The starting design is a 63-residue helical minibinder set against a (deoxy)nucleoside triphosphate pyrophosphohydrolase from Lunatimonas.

Target sequence: MIEVTCAVICLNGRILSVKRAMGKPRPGKWEFPGGKIKKGETEIDSLKREILEELGVEIVIGARLNPVEHSYPDIRIRLIPFLATVTNPAVRLVDHSELVWLPFEMLYELDWSEADLGVLDQLNAAKVFENNKPGRTNLRRA

Starting binder sequence: QPLTEEQKETLRKLALKAYRKYRETGDLEKSYKEGFKEVVELTNGNEDAQELFNTFFAYFVLQ

Structure prediction before any mutation:
């Protein structure tokens, strides 16, 4: 099983998503930027290195989210997501073909890599809980 | 083992408090770490609670 970090990068209420290059496995799928952890790296150092390499920016890392395990036909991965922000919005693509900044509610419109969809799903569960919090919104539920 | 609805609401409130501190100060890392430490102390290091706090905090930041 291969450990991979990714960054859920927020800027001004929008979240960065990147499209895999056509020459890579799962070409044309959307993902959160990141990469494989190299031997001897921490998760955070790996993520900062990958983001600088792939996007040319520094990130500030916040919460570590729940890992998502997924089996593709050729590989099993453990995707380790982190909440992050950028201080400099001048993002450049090196290996990805496209990028987009979308509000959270529009992210599901993209054609996500299957593992990365698991990251969206855990965040969506928090949204559902927030919308159903006790005391207010239950008035209209059957 | 599952968290109660009252425990989930407490964790949501703690995440919202940390998020508001982030909005006030602009310091994501410090605001997160202070909130996380409070969760660890309150819940005696319960991993499910830590995970839920992290998810709520991230969701609020991503809004």
């Amino acid at each position: 099983m291969i450990e991979v970090t990714c960054a859920v990068i927020c800027l001004n209420g929008r979240i960065l998503s990147v499209k895999r290059a056509m020459g890579k496995p799962r070409p044309g799928k959307w993902e959160f930027p990141g990469g494989k952890i190299k031997k001897g790296e921490t998760e955070i150092d790996s993520l900062k290195r990958e983001i600088l390499e792939e996007l040319g920016v520094e990130i500030v890392i916040g919460a570590r989210l729940n890992p998502v395990e997924h089996s593709y036909p050729d590989i099993r991965i453990r995707l380790i997501p982190f909440l992050a922000t950028v201080t400099n919005p001048a993002v450049r693509l090196v290996d990805h073909s496209e990028l987009v900044w979308l509000p959270f509610e529009m992210l599901y419109e993209l054609d996500w890599s299957e593992a990365d969809l698991g990251v969206l799903d855990q965040l969506n569960a928090a949204k559902v809980f927030e919308n159903n919090k006790p005391g207010r919104t239950n008035l209209r539920r059957a | 083992q599952p968290l109660t609805e009252e425990q989930k609401e407490t964790l949501r409130k703690l995440a919202l408090k940390a998020y508001r501190k982030y909005r006030e100060t602009g310091d994501l890392e410090k605001s997160y770490k202070e909130g996380f430490k409070e969760v660890v102390e309150l819940t005696n290091g319960n991993e499910d609670a830590q995970e839920l706090f992290n998810t709520f905090f991230a969701y609020f930041v991503l809004q």

All structures, and all verdicts on whether an edit strengthens, weakens or maintains binding, are computed rather than measured.

The binder's third helix supplies most of the interface. Its Leu62 sits among target Val8, Cys10, Ile15, Leu83 and Leu123, while its Phe56 and Tyr59 lie against the target helix bearing Ala126. The second helix meets a target strand around Gly62, and the first reaches target Phe129 and Glu130. Each trial edits the incumbent, the best binder so far, and edits carry forward only when they bring a predicted gain.

## Trial 1: positions 9, 29 and 59

The edits are glutamate 9 to serine, glutamate 29 to methionine and tyrosine 59 to arginine. Both glutamates only graze the target, whereas Tyr59 rests against target Phe104, Ala126, Lys127 and Glu130. The result is a large predicted loss, with no reliable placement of the binder. Exchanging a well-packed ring for a positive charge near target Lys127 is the likeliest cause.

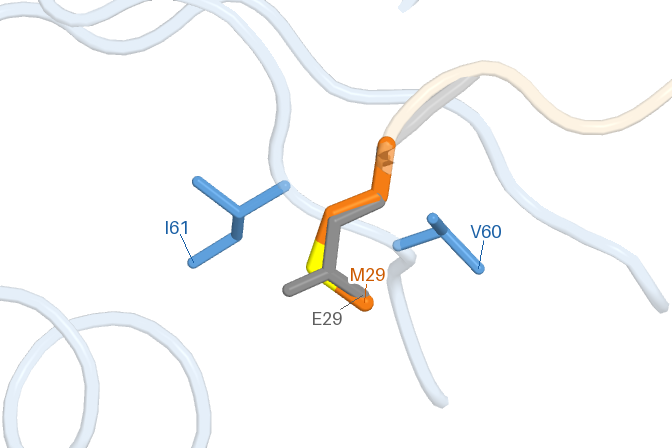
Glutamate 29 to methionine, overlaid on the incumbent's pose, with the old side chain gray, the new one orange and target Val60 and Ile61 blue. Dashes in these pictures mark polar contacts in a single prediction; some don't hold up in repeat predictions, and the text doesn't count them.

## Trial 2: positions 51, 54 and 60

This trial changes glutamate 51 to asparagine, asparagine 54 to threonine and phenylalanine 60 to asparagine. The original residues touch target Asn66, Ala63 and Glu130, respectively, and Asn54 also hydrogen-bonds to the backbone of target Arg64. A large predicted loss follows, leaving the pose uncertain. The shorter threonine may miss that hydrogen bond, although either new asparagine could contribute.

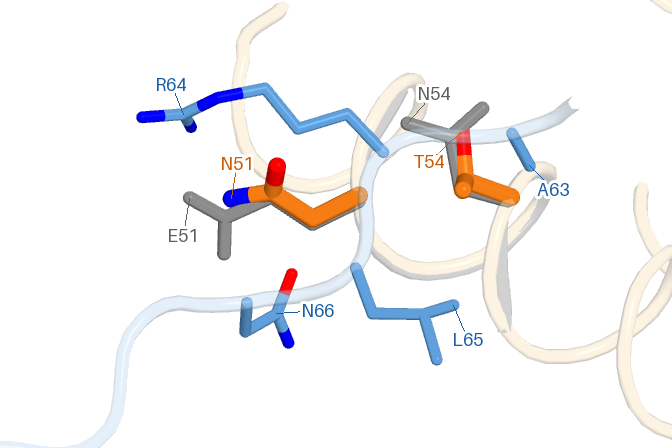
Glutamate 51 to asparagine and asparagine 54 to threonine, overlaid near target Ala63, Arg64, Leu65 and Asn66.

## Trial 3: positions 8, 12 and 59

Lysine 8 to methionine and arginine 12 to methionine accompany tyrosine 59 to alanine. Lys8 and Arg12 touch target Phe129, Arg12 forms a salt bridge with target Glu130, and Tyr59 spans target Phe104 and the Ala126 helix. The predicted loss is large.

Both methionines still meet Phe129, and Met12 also touches target Glu130 and Lys133, but the salt bridge is gone. Ala59 reaches only Ala126, so the missing ring plausibly accounts for part of the loss.

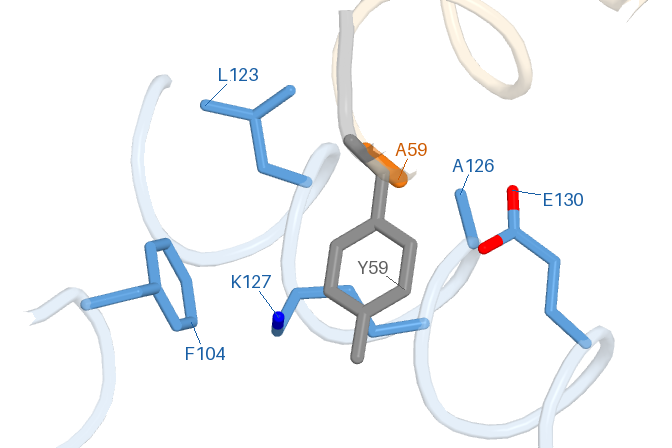
Tyrosine 59 to alanine, with target Phe104, Leu123, Ala126, Lys127 and Glu130.

## Trial 4: positions 8, 28 and 62

The edits are lysine 8 to isoleucine, leucine 28 to methionine and leucine 62 to proline. Lys8 contacts target Phe129, Leu28 lies on target Gly62 and Thr85, and Leu62 occupies the hydrophobic patch around target Ile15. The variant shows a large predicted loss and cannot be placed with confidence. Proline probably both distorts the helix end and leaves the patch poorly covered.

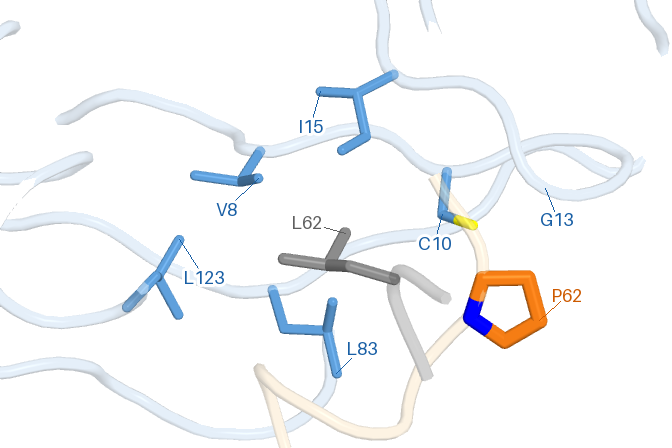
Leucine 62 to proline, overlaid near target Val8, Cys10, Ile15, Leu83 and Leu123.

## Trial 5: positions 9, 58 and 59

This variant combines glutamate 9 to asparagine, alanine 58 to leucine and tyrosine 59 to aspartate. Glu9 is peripheral, Ala58 fits against target Leu65 and Leu83, and Tyr59 contacts target residues including Phe104 and Glu130. Together the edits give a large predicted loss and no dependable pose. Leucine may crowd a space suited to alanine, while aspartate would replace aromatic packing with a like charge near Glu130.

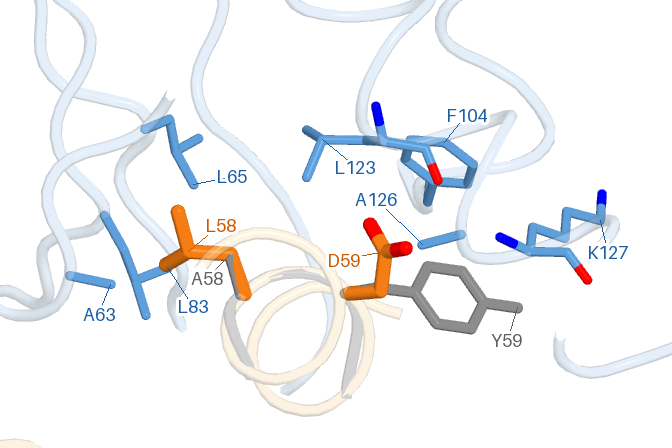
Alanine 58 to leucine and tyrosine 59 to aspartate, overlaid near target Leu65, Leu83, Phe104 and Ala126.

## Trial 6: positions 32, 55 and 60

The trial changes tyrosine 32 to tryptophan, threonine 55 to lysine and phenylalanine 60 to leucine. Tyr32 covers target Gly62 and Ala63, Thr55 meets target Leu123, and Phe60 meets target Glu130. A large predicted loss results, with the binder's position unresolved. Lysine may be poorly accommodated beside hydrophobic Leu123, or tryptophan may be too bulky against the strand.

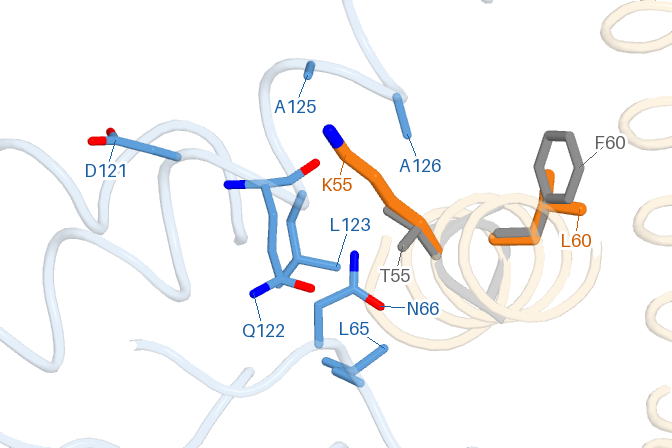
Threonine 55 to lysine and phenylalanine 60 to leucine, overlaid near target Leu65, Gln122, Leu123 and Ala126.

## Trial 7: positions 12, 56 and 57

The edits are arginine 12 to lysine, phenylalanine 56 to tyrosine and phenylalanine 57 to leucine. Arg12 pairs with target Glu130, Phe56 lies on target Ala126 and Phe129, and Phe57 touches target Leu83. Although chemically conservative, the set produces a large predicted loss. No trustworthy pose emerges, which suggests that at least one position depends on more than general charge or hydrophobicity.

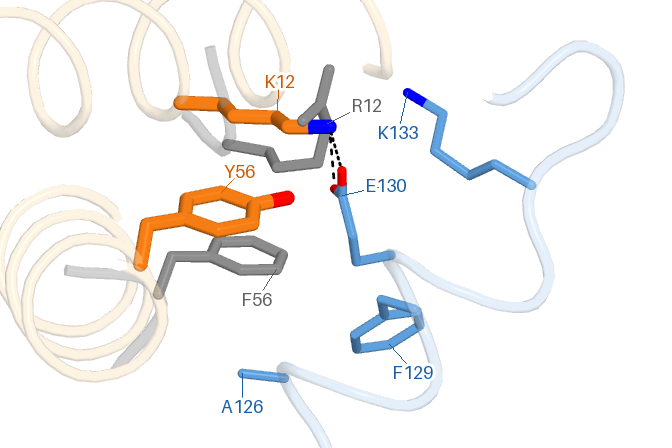
Arginine 12 to lysine and phenylalanine 56 to tyrosine, with target Ala126, Phe129, Glu130 and Lys133.

## Trial 8: positions 12, 60 and 62

Arginine 12 to methionine joins phenylalanine 60 to isoleucine and leucine 62 to aspartate. Arg12 and Phe60 both contact target Glu130, and Leu62 sits in the target's hydrophobic patch. The predicted loss is large and the binding mode uncertain. Burying a carboxylate among nonpolar side chains is generally costly, making Asp62 a strong suspect alongside removal of the arginine.

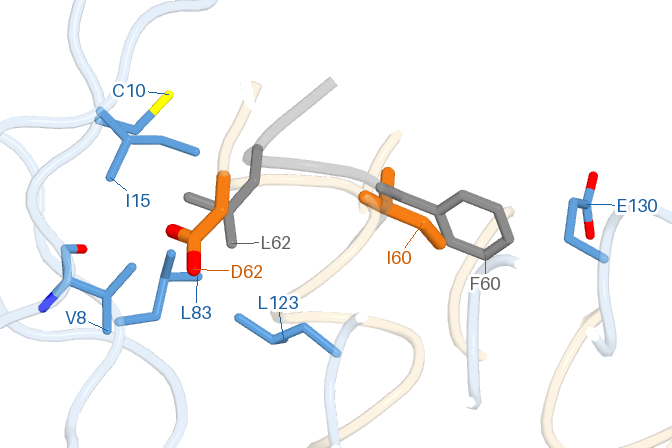
Leucine 62 to aspartate and phenylalanine 60 to isoleucine, overlaid near target Val8, Ile15, Leu83 and Glu130.

## Trial 9: positions 8, 12 and 28

This trial changes lysine 8 to tryptophan, arginine 12 to asparagine and leucine 28 to threonine. The two basic residues lean on target Phe129, and Leu28 on target Gly62 and Thr85. The outcome is a large predicted loss, without a reliable model of the complex. Asparagine and threonine may be too short to reach the surfaces their predecessors cover.

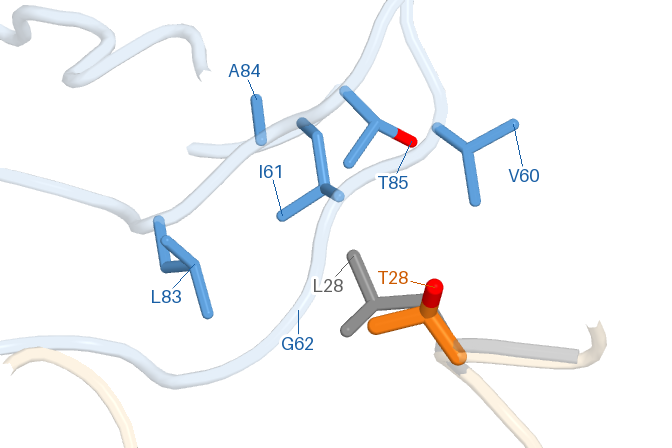
Leucine 28 to threonine, overlaid near target Gly62, Leu83, Ala84 and Thr85.

## Trial 10: position 12

The only edit is arginine 12 to leucine. Arg12 rests on target Phe129 and pairs with target Glu130, though it also lies near the like charge of target Lys133. This edit alone causes a large predicted loss and leaves no convincing pose. This partly charged edge of the target seems to suit arginine's reach and polar tip, both of which leucine lacks.

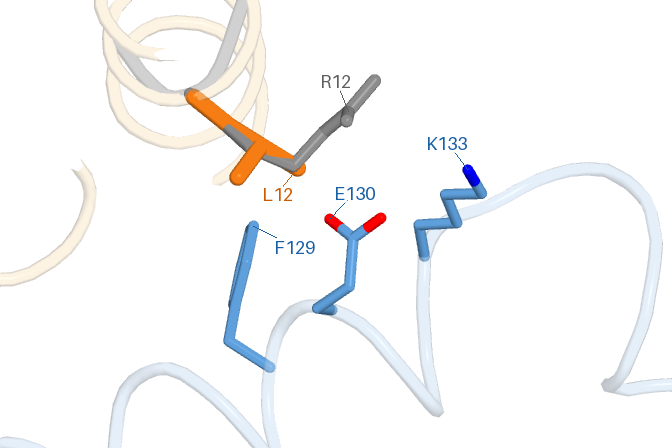
Arginine 12 to leucine, overlaid near target Phe129, Glu130 and Lys133.

## Trial 11: position 60

The only edit is phenylalanine 60 to leucine, replacing a third-helix ring that lies against target Glu130. It yields a predicted gain, and the variant becomes the incumbent.

Leu60 has no persistent target contact. Elsewhere, binder Leu28 picks up target Leu83 and Ala84, and binder Leu52 reaches target Phe129. Removing a bulky ring from beside a carboxylate may let the binder settle better on the neighboring surfaces. The result also points to the other edits as the source of the loss in trial 6.

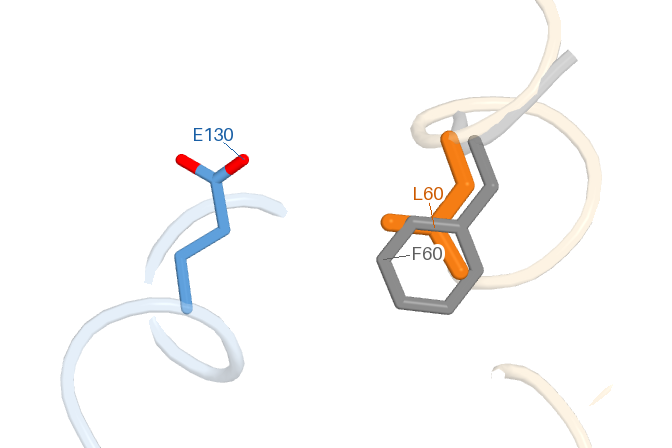
Phenylalanine 60 to leucine, with target Glu130.

## Trial 12: positions 9, 12 and 52

The edits are glutamate 9 to aspartate, arginine 12 to methionine and leucine 52 to isoleucine. In the incumbent, Glu9 brushes target Asn132, Arg12 hydrogen-bonds to that residue's backbone, and both Arg12 and Leu52 touch target Phe129. A large predicted loss follows, with no secure placement. Methionine cannot replace arginine as a hydrogen-bond donor, which may matter, and the other edits may weaken their helices.

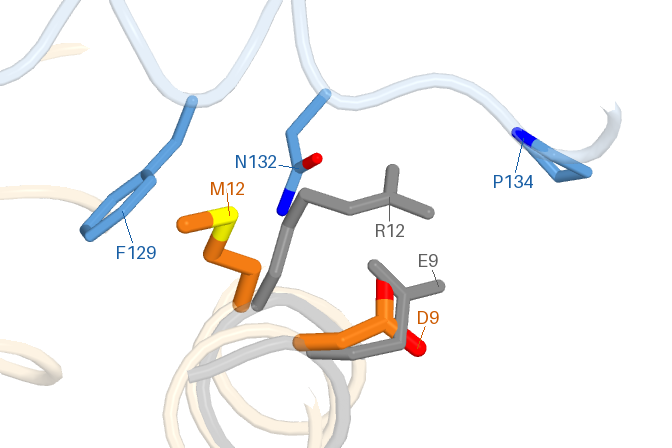
Arginine 12 to methionine and glutamate 9 to aspartate, overlaid near target Phe129, Asn132 and Pro134.

## Trial 13: positions 15, 19 and 60

Alanine 15 to glycine and tyrosine 19 to alanine, both in the first helix, accompany leucine 60 to phenylalanine. None of the replaced residues consistently touches the target. The variant suffers a large predicted loss, and its pose is undetermined. Direct contacts do not explain this, but glycine may destabilize the helix, and restoring Phe60 reverses a favorable edit.

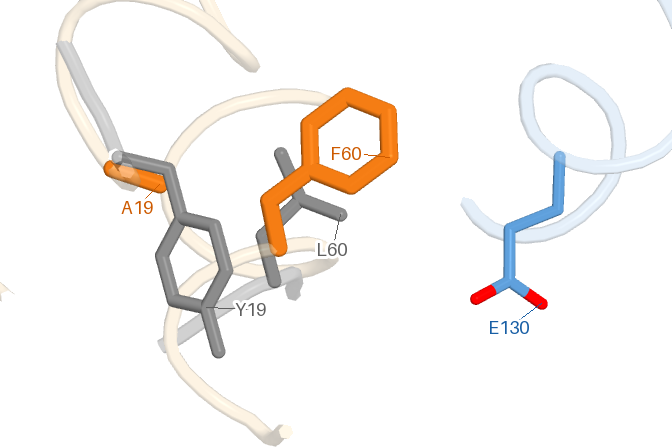
Leucine 60 to phenylalanine and tyrosine 19 to alanine, overlaid with target Glu130 in view.

## Trial 14: positions 28, 51 and 55

This trial changes leucine 28 to methionine, glutamate 51 to arginine and threonine 55 to isoleucine. Leu28 lies across target Gly62, Leu83, Ala84 and Thr85, Glu51 touches target Asn66, and Thr55 only skims the surface around target Leu65 and Gln122. The set brings a predicted gain, and all three edits carry forward.

Met28 exchanges Leu83 for target Val60, Arg51 retains Asn66, and Ile55 settles against target Leu65, Gln122 and Ala126. Binder Arg12 loses its packing with target Phe129. Fuller nonpolar contact at position 55 is a plausible reason for the gain, but no edit is isolated.

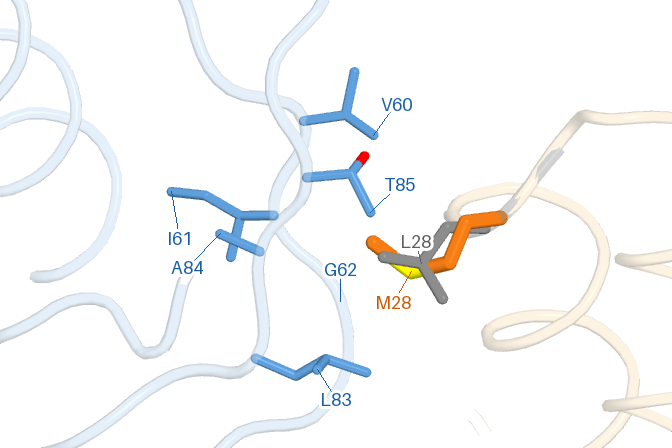
Leucine 28 to methionine, with target Val60, Gly62, Leu83, Ala84 and Thr85.

## Trial 15: positions 5, 19 and 20

The edits are glutamate 5 to leucine, tyrosine 19 to alanine and arginine 20 to glutamate, all at first-helix sites without lasting target contact. A predicted gain makes this variant the incumbent.

The new side chains also stay off the target. Binder Met28 trades target Val60 for Leu83, binder Ala58 gains target Leu65, and binder Val61 loses target Cys10. These shifts offer no clear explanation, and the effect is probably indirect.

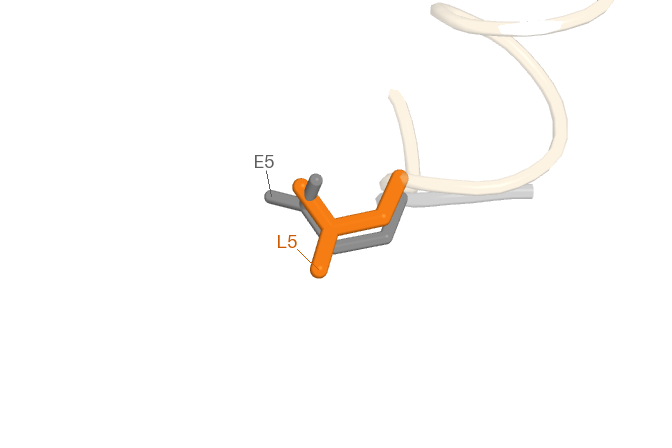
Glutamate 5 to leucine, with no target residue near enough to draw.

## Trial 16: positions 56, 60 and 62

This variant combines phenylalanine 56 to lysine, leucine 60 to aspartate and leucine 62 to tyrosine. Phe56 contacts target Ala126 and Phe129, Leu60 has no regular target partner, and Leu62 fills the hydrophobic patch. The predicted loss is large, and no pose is well supported. Tyrosine may overfill the patch, while lysine would give up aromatic packing against Phe129.

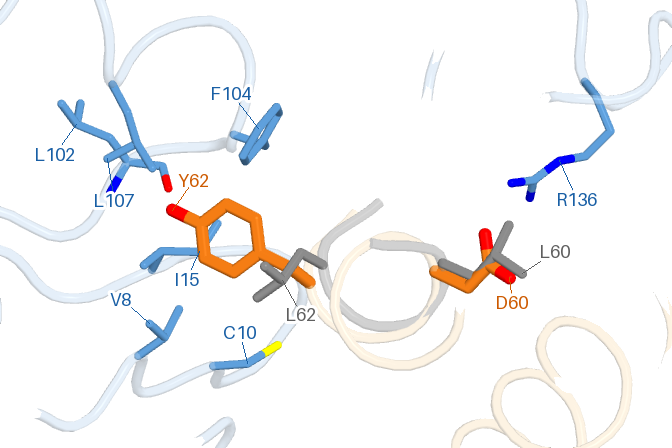
Leucine 62 to tyrosine and leucine 60 to aspartate, overlaid near target Val8, Cys10, Ile15 and Phe104.

## Trial 17: positions 9, 29 and 58

The edits are glutamate 9 to glutamine, glutamate 29 to tryptophan and alanine 58 to histidine. Glu9 lacks a stable contact, Glu29 grazes target Val60 and Ile61, and Ala58 faces target Leu65 and Leu83. They produce a large predicted loss and an uncertain placement. As in trial 5, a larger residue at position 58 may hold the helix off the target, though tryptophan could also interfere.

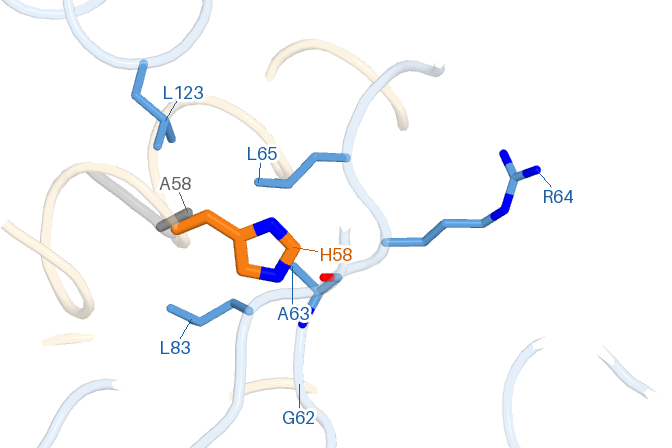
Alanine 58 to histidine, overlaid near target Ala63, Leu65, Leu83 and Leu123.

## Trial 18: position 9

Glutamate 9 to glutamine is tested alone, at a site with no sustained target contact. Predicted binding is essentially unchanged, and the incumbent stays. Gln9 likewise finds no partner, and binder Arg51 loses contact with target Asn66. The loss in trial 17 therefore probably arises at position 29, position 58 or both.

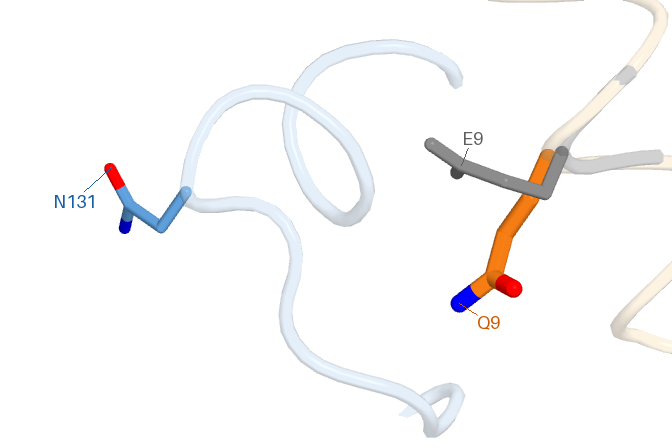
Glutamate 9 to glutamine, with target Asn131.

## Trial 19: positions 5, 28 and 55

Leucine 5 to glutamate, methionine 28 to leucine and isoleucine 55 to threonine restore three starting residues. Leu5 lies off the interface, Met28 covers the target strands around Gly62 and Ala84, and Ile55 meets target Leu65 and Gln122. The result is a large predicted loss.

The binder adopts a different pose, with Leu28 on target Leu11 and Thr87, and Thr55 touching target Ala63 and hydrogen-bonding to its backbone. Met28 and Ile55 may help hold the incumbent's pose. Earlier designs accommodate all three restored residues, so their effect appears to depend on the surrounding sequence.

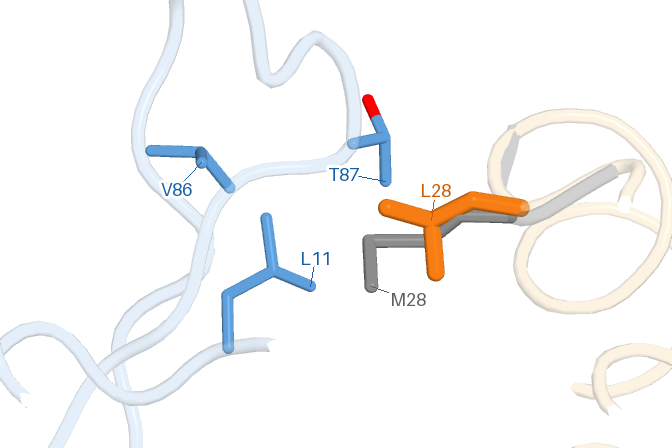
Methionine 28 to leucine, with the incumbent laid onto the variant's pose near target Leu11, Val86 and Thr87.

## The best design and the target's preferences

The best design comes from trial 15. It shows a large predicted gain over the start and a confidently modelled interface, with Leu5, Ala19, Glu20, Met28, Arg51, Ile55 and Leu60 as its new residues.

Final binder sequence: QPLTLEQKETLRKLALKAAEKYRETGDMEKSYKEGFKEVVELTNGNEDAQRLFNIFFAYLVLQ

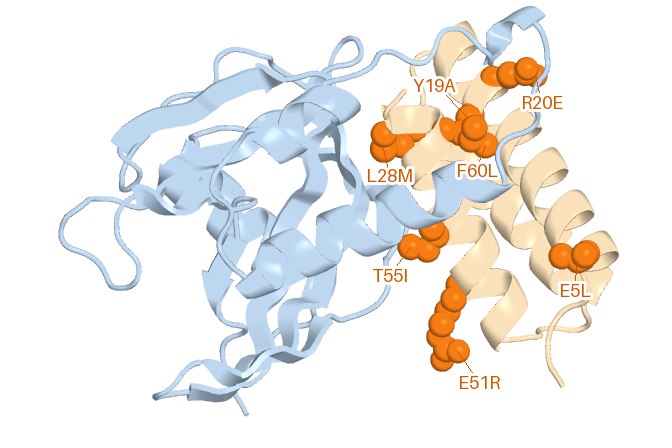
The final complex, with the target pale blue, the binder pale orange and side chains that differ from the start shown as orange spheres.

The predictions favor a largely nonpolar face on the binder's third helix. It places leucine at 62 in the patch around target Ile15, a small alanine at 58 against target Leu65 and Leu83, and Phe57 and Val61 on that same Leu83. Aromatic Phe56 and Tyr59 cover the target's Ala126 helix, and Tyr59 hydrogen-bonds to target Glu130, while binder Asn54 bonds to the backbone of target Arg64. These preferences are inferred from modelled contacts and combined edits.

Single edits give firmer support for arginine over leucine at binder position 12, which in the final model again rests on target Phe129 but has no salt bridge, and for leucine over phenylalanine at 60. Binder Met28, Arg51 and Ile55 are favored as a group, as are Leu5, Ala19 and Glu20 away from the interface. The predictions disfavor variants that remove Arg12 or Tyr59, enlarge Ala58, put lysine at 55 or 56, or replace Leu62 with a charged, bulkier or helix-breaking residue.